Designing an antibody against a HicB family protein from Desulforhabdus

Target sequence, possibly a single domain of the protein (its residues carry no prefix): MFALYQPDGGIFGVGETIEAARADAAEWLDGGLDEANRAEISSPDRHDTGNKLYIRECTERLAAAIRKEAGTVVFDINDKGMLDLVEVID

Starting antibody Fv (H: marks the heavy chain and L: the light chain, each numbered sequentially): VH: QVQLVQSGAEVKKPGASVKVSCRASGYTITDYLSSWVRQAPGQGLEWMGWIFLFIGRTDYSQKLQGRVTMTTDTSTNTVYMELRTLQSDDTAVYYCARSNVPLSGNIRPHGLDVWGQGTTVTVSS VL: DVVMTQSPLSLPVTLGQPASISCRSSQSVLRNDEHNYLNWFQQGPGQSPRRLIYKASNRDSGVPDRFSGSGSGTDFTLKISRVEAEDVGVYYCMQNLKKPWTFGGGTKVEIK

Predicted starting complex, target first:
Amino acid sequence: MFALYQPDGGIFGVGETIEAARADAAEWLDGGLDEANRAEISSPDRHDTGNKLYIRECTERLAAAIRKEAGTVVFDINDKGMLDLVEVID
Amino acid sequence: QVQLVQSGAEVKKPGASVKVSCRASGYTITDYLSSWVRQAPGQGLEWMGWIFLFIGRTDYSQKLQGRVTMTTDTSTNTVYMELRTLQSDDTAVYYCARSNVPLSGNIRPHGLDVWGQGTTVTVSS
Amino acid sequence: DVVMTQSPLSLPVTLGQPASISCRSSQSVLRNDEHNYLNWFQQGPGQSPRRLIYKASNRDSGVPDRFSGSGSGTDFTLKISRVEAEDVGVYYCMQNLKKPWTFGGGTKVEIK
């Protein structure tokens, strides 16, 4: 699974491929997602890098939590360098 | 209380521009998506676009692309909409509205939960 | 664009009686088989719109429980269980799943 995300924000789209994650976000976001395709690995640094969105591989459990829209989804990068679910806060 | 207060009515000639302000209170405009919606006399609602500072992006309806600009002033907690090259069919009440957006996890707006009082713009020769 | 079609266009009702408003979208507004991005608004005479319902069935805070939304995919209904005088105005559905965000043509509710 892949997620389109902002390091200091949240997840804007998820999908089985980079293209599917972009398409999920593109339903409501305008173009300008092209730069996000270059961020396959992001720094663990949470500093805002402007208005850019990044793509990173994510776990199935994180993607499922996002798709269900259950509560506030907390995520972080795991030991494998993937976005992973930490907690869902209701 | 959460409130949106818009600037007063305007009368313009064809070819002019109008800039409508929308001052927010009870929340910070950087944390919400702000939309503009217009309503011609006796007509329904037409979405014009949104601005979302949290991701630094705007999106405009294709009909208005090239004529509309949405901006903000964070020091006054105010959103602006400017419509250029006005025509008579731009006569309408212009509304600002916000969308609550989760700022962590799933980032998708939940529609237009708070609306301004509207600003009447009349375009006549 | 997703076309939103409302019916009826005009709905005269007797106070205390139920009202039902239909909204149909030209494309599904259901995301991930989970959530319908369909909203209902009320616009009273001379007033700005007020959101009543979001995600098809969730009432906003402060909206009376006589208002309820139902439906999924492309077919949606707003119901008022017992119409009150303050319920007059024009009701709009709106989808916010796909850009551009689009409104229905409106349903005018009047007391007979």

All structures here are computed, so every effect on binding is a prediction and not a measurement.

1. Problem: How does the starting design respond to H:Ile55→Asn in CDR-H2 together with L:His35→Arg in CDR-L1? Solution: The variant is predicted to bind more weakly, and the starting design remains the incumbent. Originally, H:Ile55 packs against target Phe12, while L:His35 hydrogen-bonds to the Lys68 backbone and rests on Glu69. The variant has no reliable pose, so its contacts are unknown. A polar amide may be a poor partner for Phe12, but either replacement could be responsible.

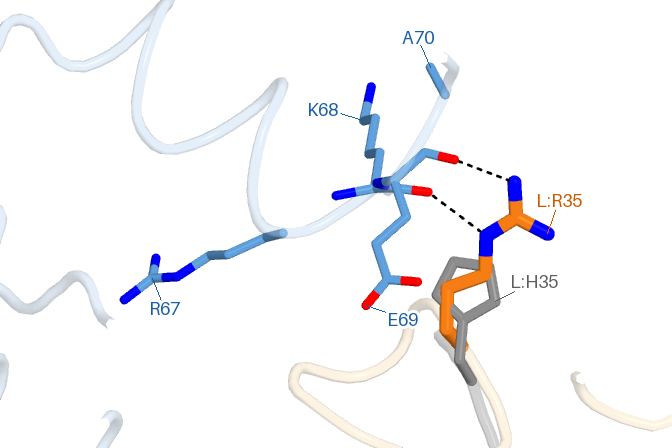
L:His35→Arg near Arg67, Lys68 and Glu69, with the old side chain gray, the new one orange and target residues blue. Each close-up shows one of several predicted models, with close polar atoms joined by dashes; a bond that most other predictions lack is treated as absent in the text.

2. Problem: What follows from H:Gly105→Met in CDR-H3? Solution: Predicted affinity is about unchanged, and the incumbent stays. Glycine makes backbone hydrogen bonds with target Ile11 and Val73, whereas methionine only grazes Gly10 and Ile11. H:Ile107 also loses its hold on Gly10 and Ile11, and H:Phe52 leaves Trp28. In exchange, H:Ile107 reaches Glu69 and L:His35 bonds to the Arg67 backbone, gains that may offset the losses.

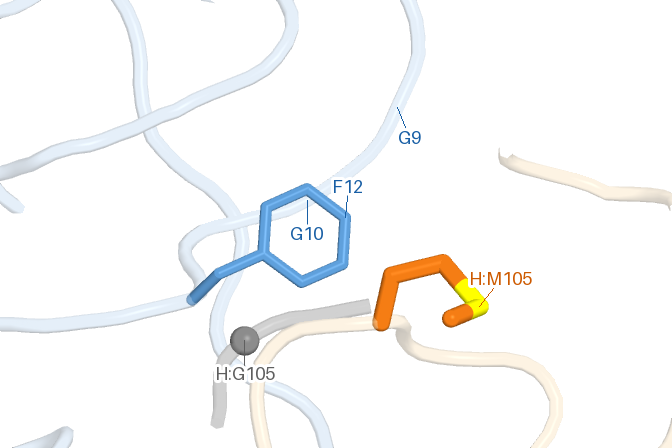
H:Gly105→Met near Gly9, Gly10 and Phe12, with the old binder laid onto the new pose.

3. Problem: What is the effect of pairing H:Ile55→Leu with H:Asp59→His, both in CDR-H2? Solution: The pair is expected to enhance affinity, and this variant becomes the incumbent. Isoleucine packs only on target Phe12, while leucine, which branches farther from the backbone, also reaches Leu29 and Leu53. H:Asp59 places a negative charge beside target Asp30; histidine instead hydrogen-bonds to it and packs against it. L:Lys99 adds contacts with Ala26, Glu27 and Trp28. Better hydrophobic fit and relief of repulsion are both plausible causes, and this variant cannot separate them.

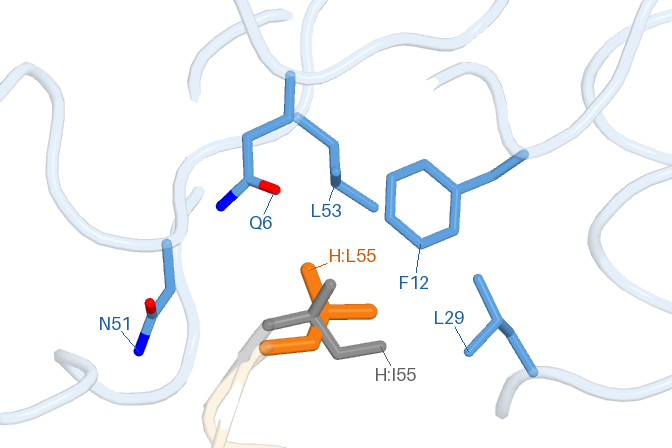
H:Ile55→Leu among target residues including Phe12, Leu29 and Leu53.

4. Problem: How does H:Arg108→Tyr in CDR-H3 fare? Solution: It is strongly disfavored by the calculation and is dropped. In the incumbent, arginine forms salt bridges with target Asp24 and Glu27, hydrogen-bonds to the Asp24 backbone and lies against Trp28. The tyrosine variant cannot be placed with confidence. A neutral ring cannot supply salt bridges, which suggests that this acidic patch needs the positive charge.

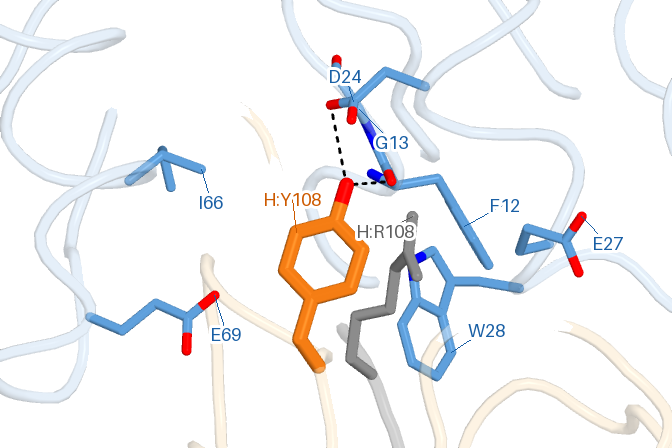
H:Arg108→Tyr near Asp24, Glu27 and Trp28.

5. Problem: What happens when H:Ile107→Lys in CDR-H3 accompanies L:Lys99→Tyr in CDR-L3? Solution: The combination is expected to reduce affinity, so neither replacement is kept. H:Lys107 preserves the contacts with target Gly10, Ile11 and Phe12, and trades packing on Trp28 for a hydrogen bond involving the backbone. L:Lys99 has a salt bridge to Asp30 and bonds to the backbone of Ala26, Glu27 and Leu29, but tyrosine engages only Trp28. L:Arg31 shifts its salt bridge from Glu69 to Glu27. The lost lysine network is a likely cost, though a charge beside Phe12 may also hurt.

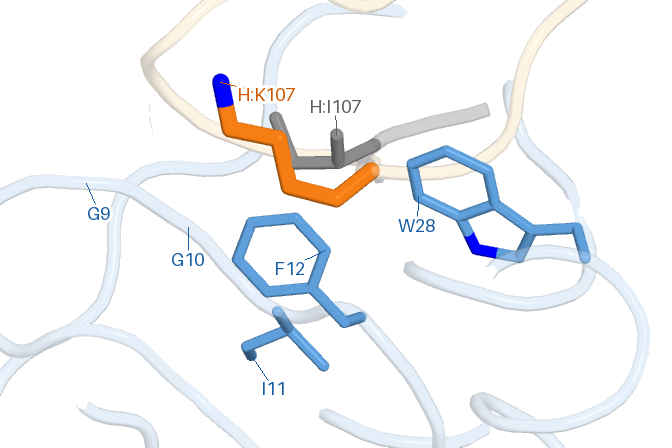
H:Ile107→Lys near Gly10, Ile11, Phe12 and Trp28.

6. Problem: What does L:Lys99→Trp do on its own? Solution: Weaker binding is predicted, and the incumbent holds. Tryptophan keeps the backbone bond to target Glu27 and packs on Trp28 and Asp30, but gives up the Asp30 salt bridge and the bonds to Ala26 and Leu29. Elsewhere, H:Trp50 loses Trp28 and L:Tyr37 stops packing on Glu69. Together with the tyrosine variant, this suggests that aromatic bulk is a poor substitute for a flexible cation here.

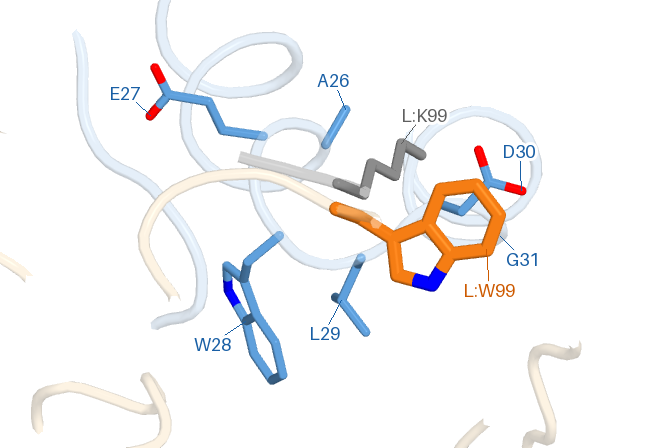
L:Lys99→Trp beside the target stretch from Ala26 to Gly31.

7. Problem: What comes of L:Leu97→His in CDR-L3? Solution: The variant is predicted to bind much more weakly and is set aside. Leucine only brushes target Glu27, and the histidine variant yields no dependable pose. So slight a contact does not explain the loss. Leucine may help to shape the antibody's own loops, but that is conjecture.

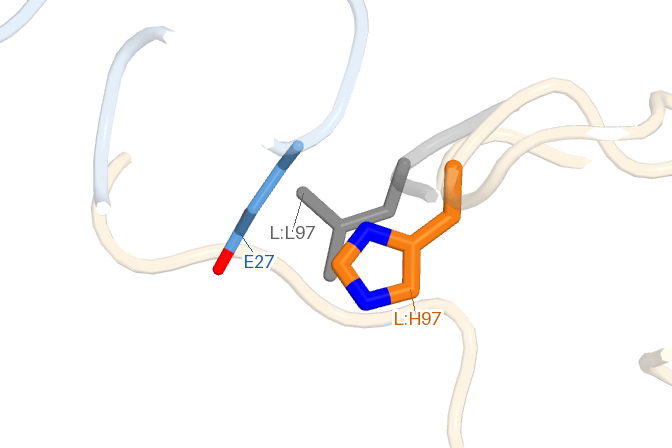
L:Leu97→His near Glu27.

8. Problem: How does the calculation judge H:Ile107→Val in CDR-H3? Solution: It favors the variant, which takes over as the incumbent. Valine retains isoleucine's packing on target Gly10, Ile11 and Phe12 and its backbone bond with Ile11, while no longer packing on Trp28. No added contact explains the gain. One possibility is that the shorter side chain, still hydrophobic and well suited to strand pairing, fits against the target strand with less crowding.

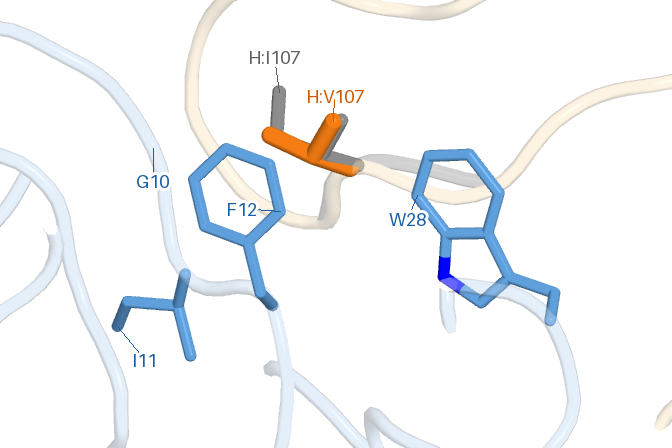
H:Ile107→Val beside Gly10, Ile11, Phe12 and Trp28.

9. Problem: What results from L:Asn32→Tyr in CDR-L1? Solution: This replacement is expected to reduce affinity and is not carried forward. Asparagine packs on target Arg67 and hydrogen-bonds to its backbone. Tyrosine keeps the packing but bonds to Asp24 instead, also resting against it. Meanwhile, L:Arg31 loses its salt bridge to Glu69, and L:Glu34 and L:His35 lose their contacts with Lys68. The larger ring seems to gain a partner at the expense of the rest of its loop.

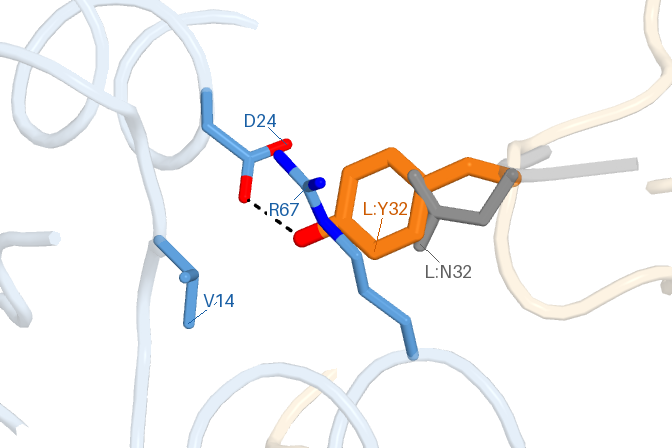
L:Asn32→Tyr near Val14, Asp24 and Arg67.

10. Problem: What happens with H:Phe54→Tyr in CDR-H2 plus H:Asn106→Ser in CDR-H3? Solution: The variant is predicted to bind more tightly and is the new incumbent. Tyrosine keeps phenylalanine's packing on target Gln6 and adds a hydrogen bond, as suits a hydroxyl beside an amide. Serine still packs on Ile66 and Glu69, though it lacks asparagine's hydrogen bond to Glu69. The Gln6 bond or the smaller side chain at H:106 could account for the gain; neither is tested alone.

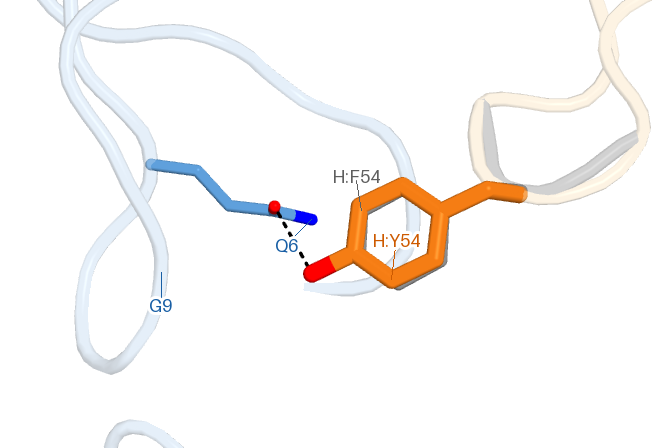
H:Phe54→Tyr near Gln6 and Gly9.

11. Problem: What is the outcome of H:Gly105→Ser in CDR-H3? Solution: A large drop in affinity is predicted, leaving the incumbent in place. Glycine's backbone bond to target Ile11 disappears, and serine packs on Thr72 as H:Ser104 pairs with the Val73 backbone. H:Arg57 stops packing on Gly32, and L:Lys99 on Asp30. The loop appears to settle differently. Methionine also lost the Ile11 bond, without a net cost in an earlier design, so neither that bond nor side-chain size fully explains the result.

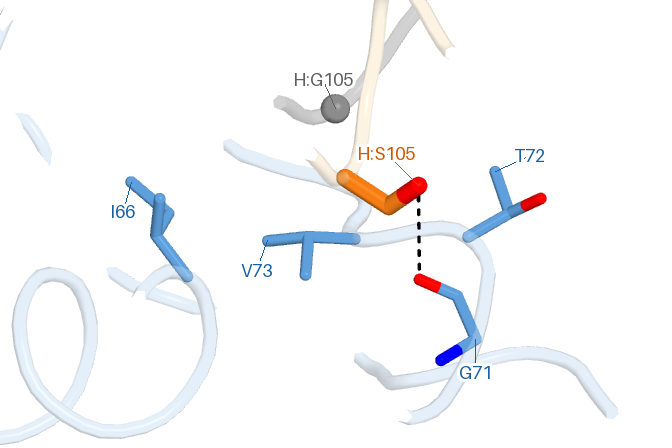
H:Gly105→Ser near Ile66, Thr72 and Val73.

12. Problem: How do H:Leu33→Tyr in CDR-H1 and H:Pro109→Leu in CDR-H3 perform together? Solution: The calculation strongly disfavors them, and both are discarded. In the incumbent, H:Leu33 and H:Pro109 each pack against target Trp28. No trustworthy pose emerges for the variant. Larger side chains may crowd the tryptophan, and removing proline may loosen the loop, but the effects cannot be told apart.

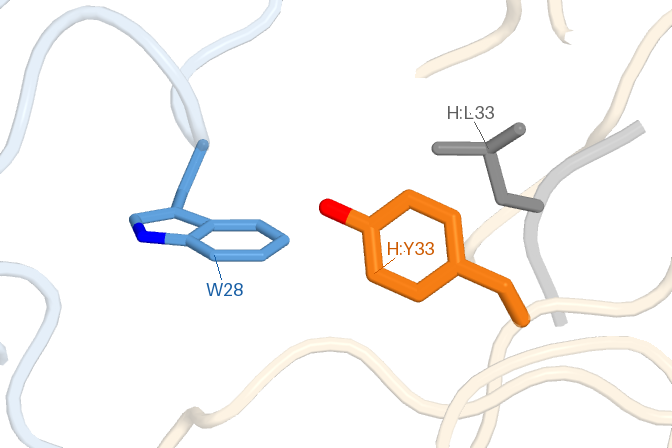
H:Leu33→Tyr near Trp28.

13. Problem: What follows when H:Arg57→Ile in CDR-H2 is combined with H:Leu103→Pro in CDR-H3? Solution: Much weaker binding is predicted, so the incumbent is retained. Arginine hydrogen-bonds to the backbone of target Gly31 and Asn51 and packs on Gly32 and Leu53; isoleucine reaches only Leu29. Proline gains a backbone bond with Gly10, which leucine merely skims. However, H:Gly105 loses its bond to Ile11, H:Val107 leaves Gly10 and H:Leu33 leaves Trp28. The loss of arginine's reach and polar tip may contribute, as may proline's rigidity.

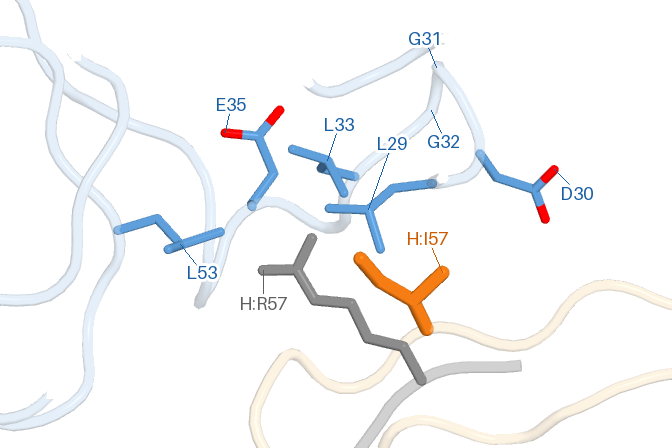
H:Arg57→Ile near Leu29, Gly31, Gly32 and Leu53.

14. Problem: What is the effect of H:Arg57→Pro in CDR-H2 with L:Leu97→Met in CDR-L3? Solution: The pair is expected to reduce affinity sharply and is not adopted. The model settles on no convincing pose. Proline cannot reproduce arginine's hydrogen bonds to target Gly31 and Asn51, and may distort the loop. L:Leu97 hardly meets Glu27, yet it proved sensitive to histidine, so methionine could share the blame.

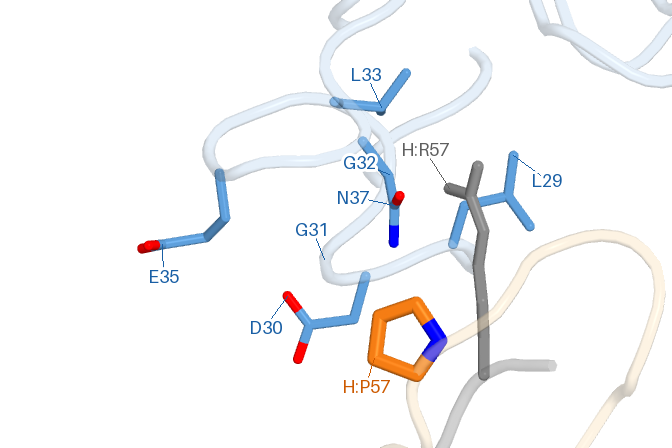
H:Arg57→Pro beside the target stretch from Leu29 to Leu33.

15. Problem: How does the design fare with H:Tyr54→Gln and H:Arg57→Ile, both in CDR-H2? Solution: It is predicted to bind far more weakly, and the incumbent stands. Glutamine keeps a hydrogen bond to target Gln6 but lacks the ring's packing. Isoleucine makes no lasting target contact, forfeiting arginine's backbone bonds. Despite new contacts with Phe12, Leu53 and Val73, the same contacts with Gly10, Ile11 and Trp28 vanish as in variant 13. That repetition points toward the loss of H:Arg57, although it is never replaced alone.

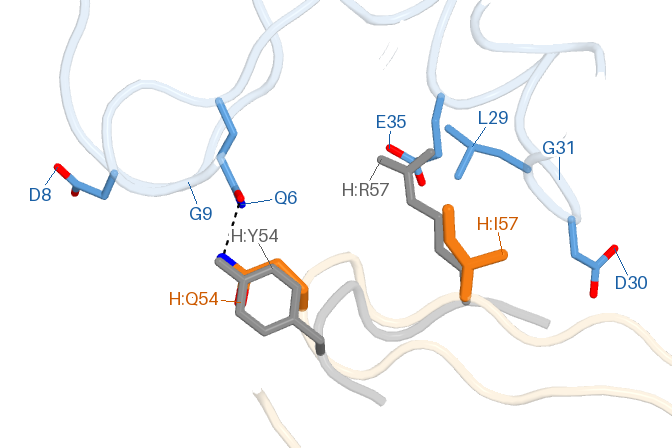
H:Arg57→Ile and H:Tyr54→Gln near Gln6, Gly9, Leu29 and Gly31.

16. Problem: What do H:His59→Gln in CDR-H2 and H:Ser104→Gly in CDR-H3 bring about? Solution: This variant is disfavored by the calculation, and the incumbent continues. Like histidine, glutamine hydrogen-bonds to target Asp30 and packs against it. Serine lightly touches Gly9, Gly10 and Thr72, while glycine lightly touches Gly71, Thr72 and Val73. H:Arg57 even gains a bond to the Gly32 backbone. These contacts do not account for the decline, though glycine may make the loop too flexible.

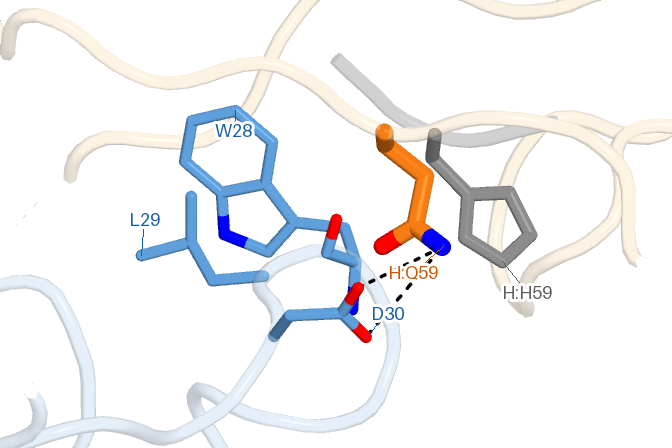
H:His59→Gln near Trp28, Leu29 and Asp30.

17. Problem: What results from H:Leu33→Pro in CDR-H1 alongside L:Tyr37→Ala in CDR-L1? Solution: Affinity is expected to fall steeply, so neither replacement is kept. H:Leu33 packs on target Trp28 in the incumbent, and L:Tyr37 hydrogen-bonds to Glu69. The variant's pose is too uncertain to read. Alanine has no hydroxyl to offer Glu69, and proline may alter the backbone near Trp28; either could be costly.

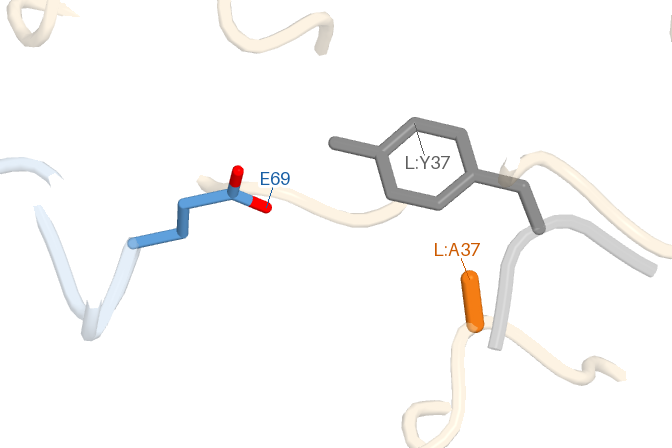
L:Tyr37→Ala near Glu69.

18. Problem: What happens with the adjacent CDR-H2 replacements H:Leu55→Trp and H:Gly56→Glu? Solution: They are strongly disfavored by the calculation, and the incumbent is unchanged. Leucine packs on target Phe12 and Leu29 and makes a backbone hydrogen bond with Asn51; tryptophan retains only Phe12. Glutamate, like glycine, scarcely reaches Asn51, and H:Tyr54 no longer packs on Gln6. The indole may be too bulky for this patch, or the loop may need glycine's backbone freedom.

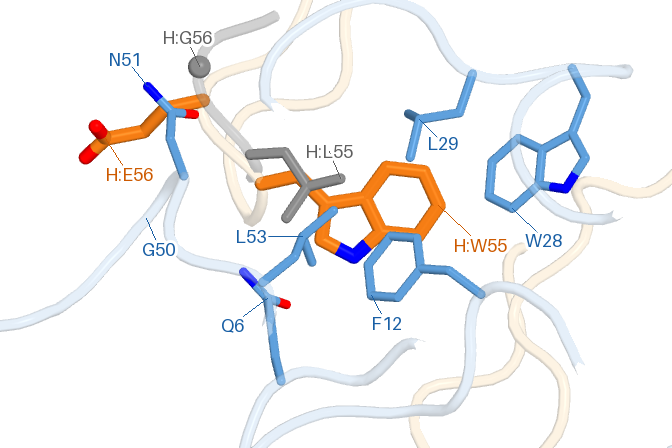
H:Leu55→Trp and H:Gly56→Glu near Gln6, Phe12, Leu29 and Asn51.

The best design overall is variant 10, which carries H:Phe54→Tyr, H:Ile55→Leu, H:Asp59→His, H:Asn106→Ser and H:Ile107→Val with the original light chain. It is predicted to bind much more tightly than the starting design, and its modeled interface is moderately confident.

Final sequence: VH: QVQLVQSGAEVKKPGASVKVSCRASGYTITDYLSSWVRQAPGQGLEWMGWIFLYLGRTHYSQKLQGRVTMTTDTSTNTVYMELRTLQSDDTAVYYCARSNVPLSGSVRPHGLDVWGQGTTVTVSS VL: DVVMTQSPLSLPVTLGQPASISCRSSQSVLRNDEHNYLNWFQQGPGQSPRRLIYKASNRDSGVPDRFSGSGSGTDFTLKISRVEAEDVGVYYCMQNLKKPWTFGGGTKVEIK

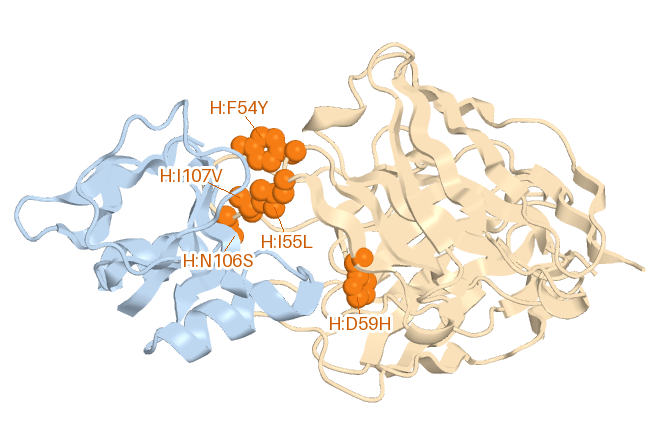
The whole final complex, with the target pale blue, the binder pale orange and side chains that differ from the start shown as orange spheres.

For this target, the predictions favor a hydrophobic center with well-matched polar partners around it. Target Trp28 is surrounded by H:Leu33, H:Trp50, H:Phe52, H:Arg108 and H:Pro109. The patch around Phe12 suits modest aliphatic side chains, with leucine at H:55 and valine at H:107, while the backbones of H:Gly105 and H:Val107 pair with Ile11. At the edges, the favored design has an aromatic hydrogen-bonding residue at H:54 for Gln6, a small serine at H:106 against Ile66, and a long arginine at H:57 for the backbone of Gly31 and Asn51.

The calculations also favor cations and hydrogen-bond donors opposite the target's acids. H:Arg108 serves Asp24 and Glu27, L:Lys99 and H:His59 serve Asp30, and L:Arg31, L:Tyr37 and L:Lys55 converge on Glu69. The predictions argue against aromatic rings at H:108, L:99 or L:32, serine at H:105 and histidine at L:97. Less firmly, since these changes come only in pairs, they discourage an acid facing Asp30, the removal of H:Arg57 and extra bulk at H:33 or H:55.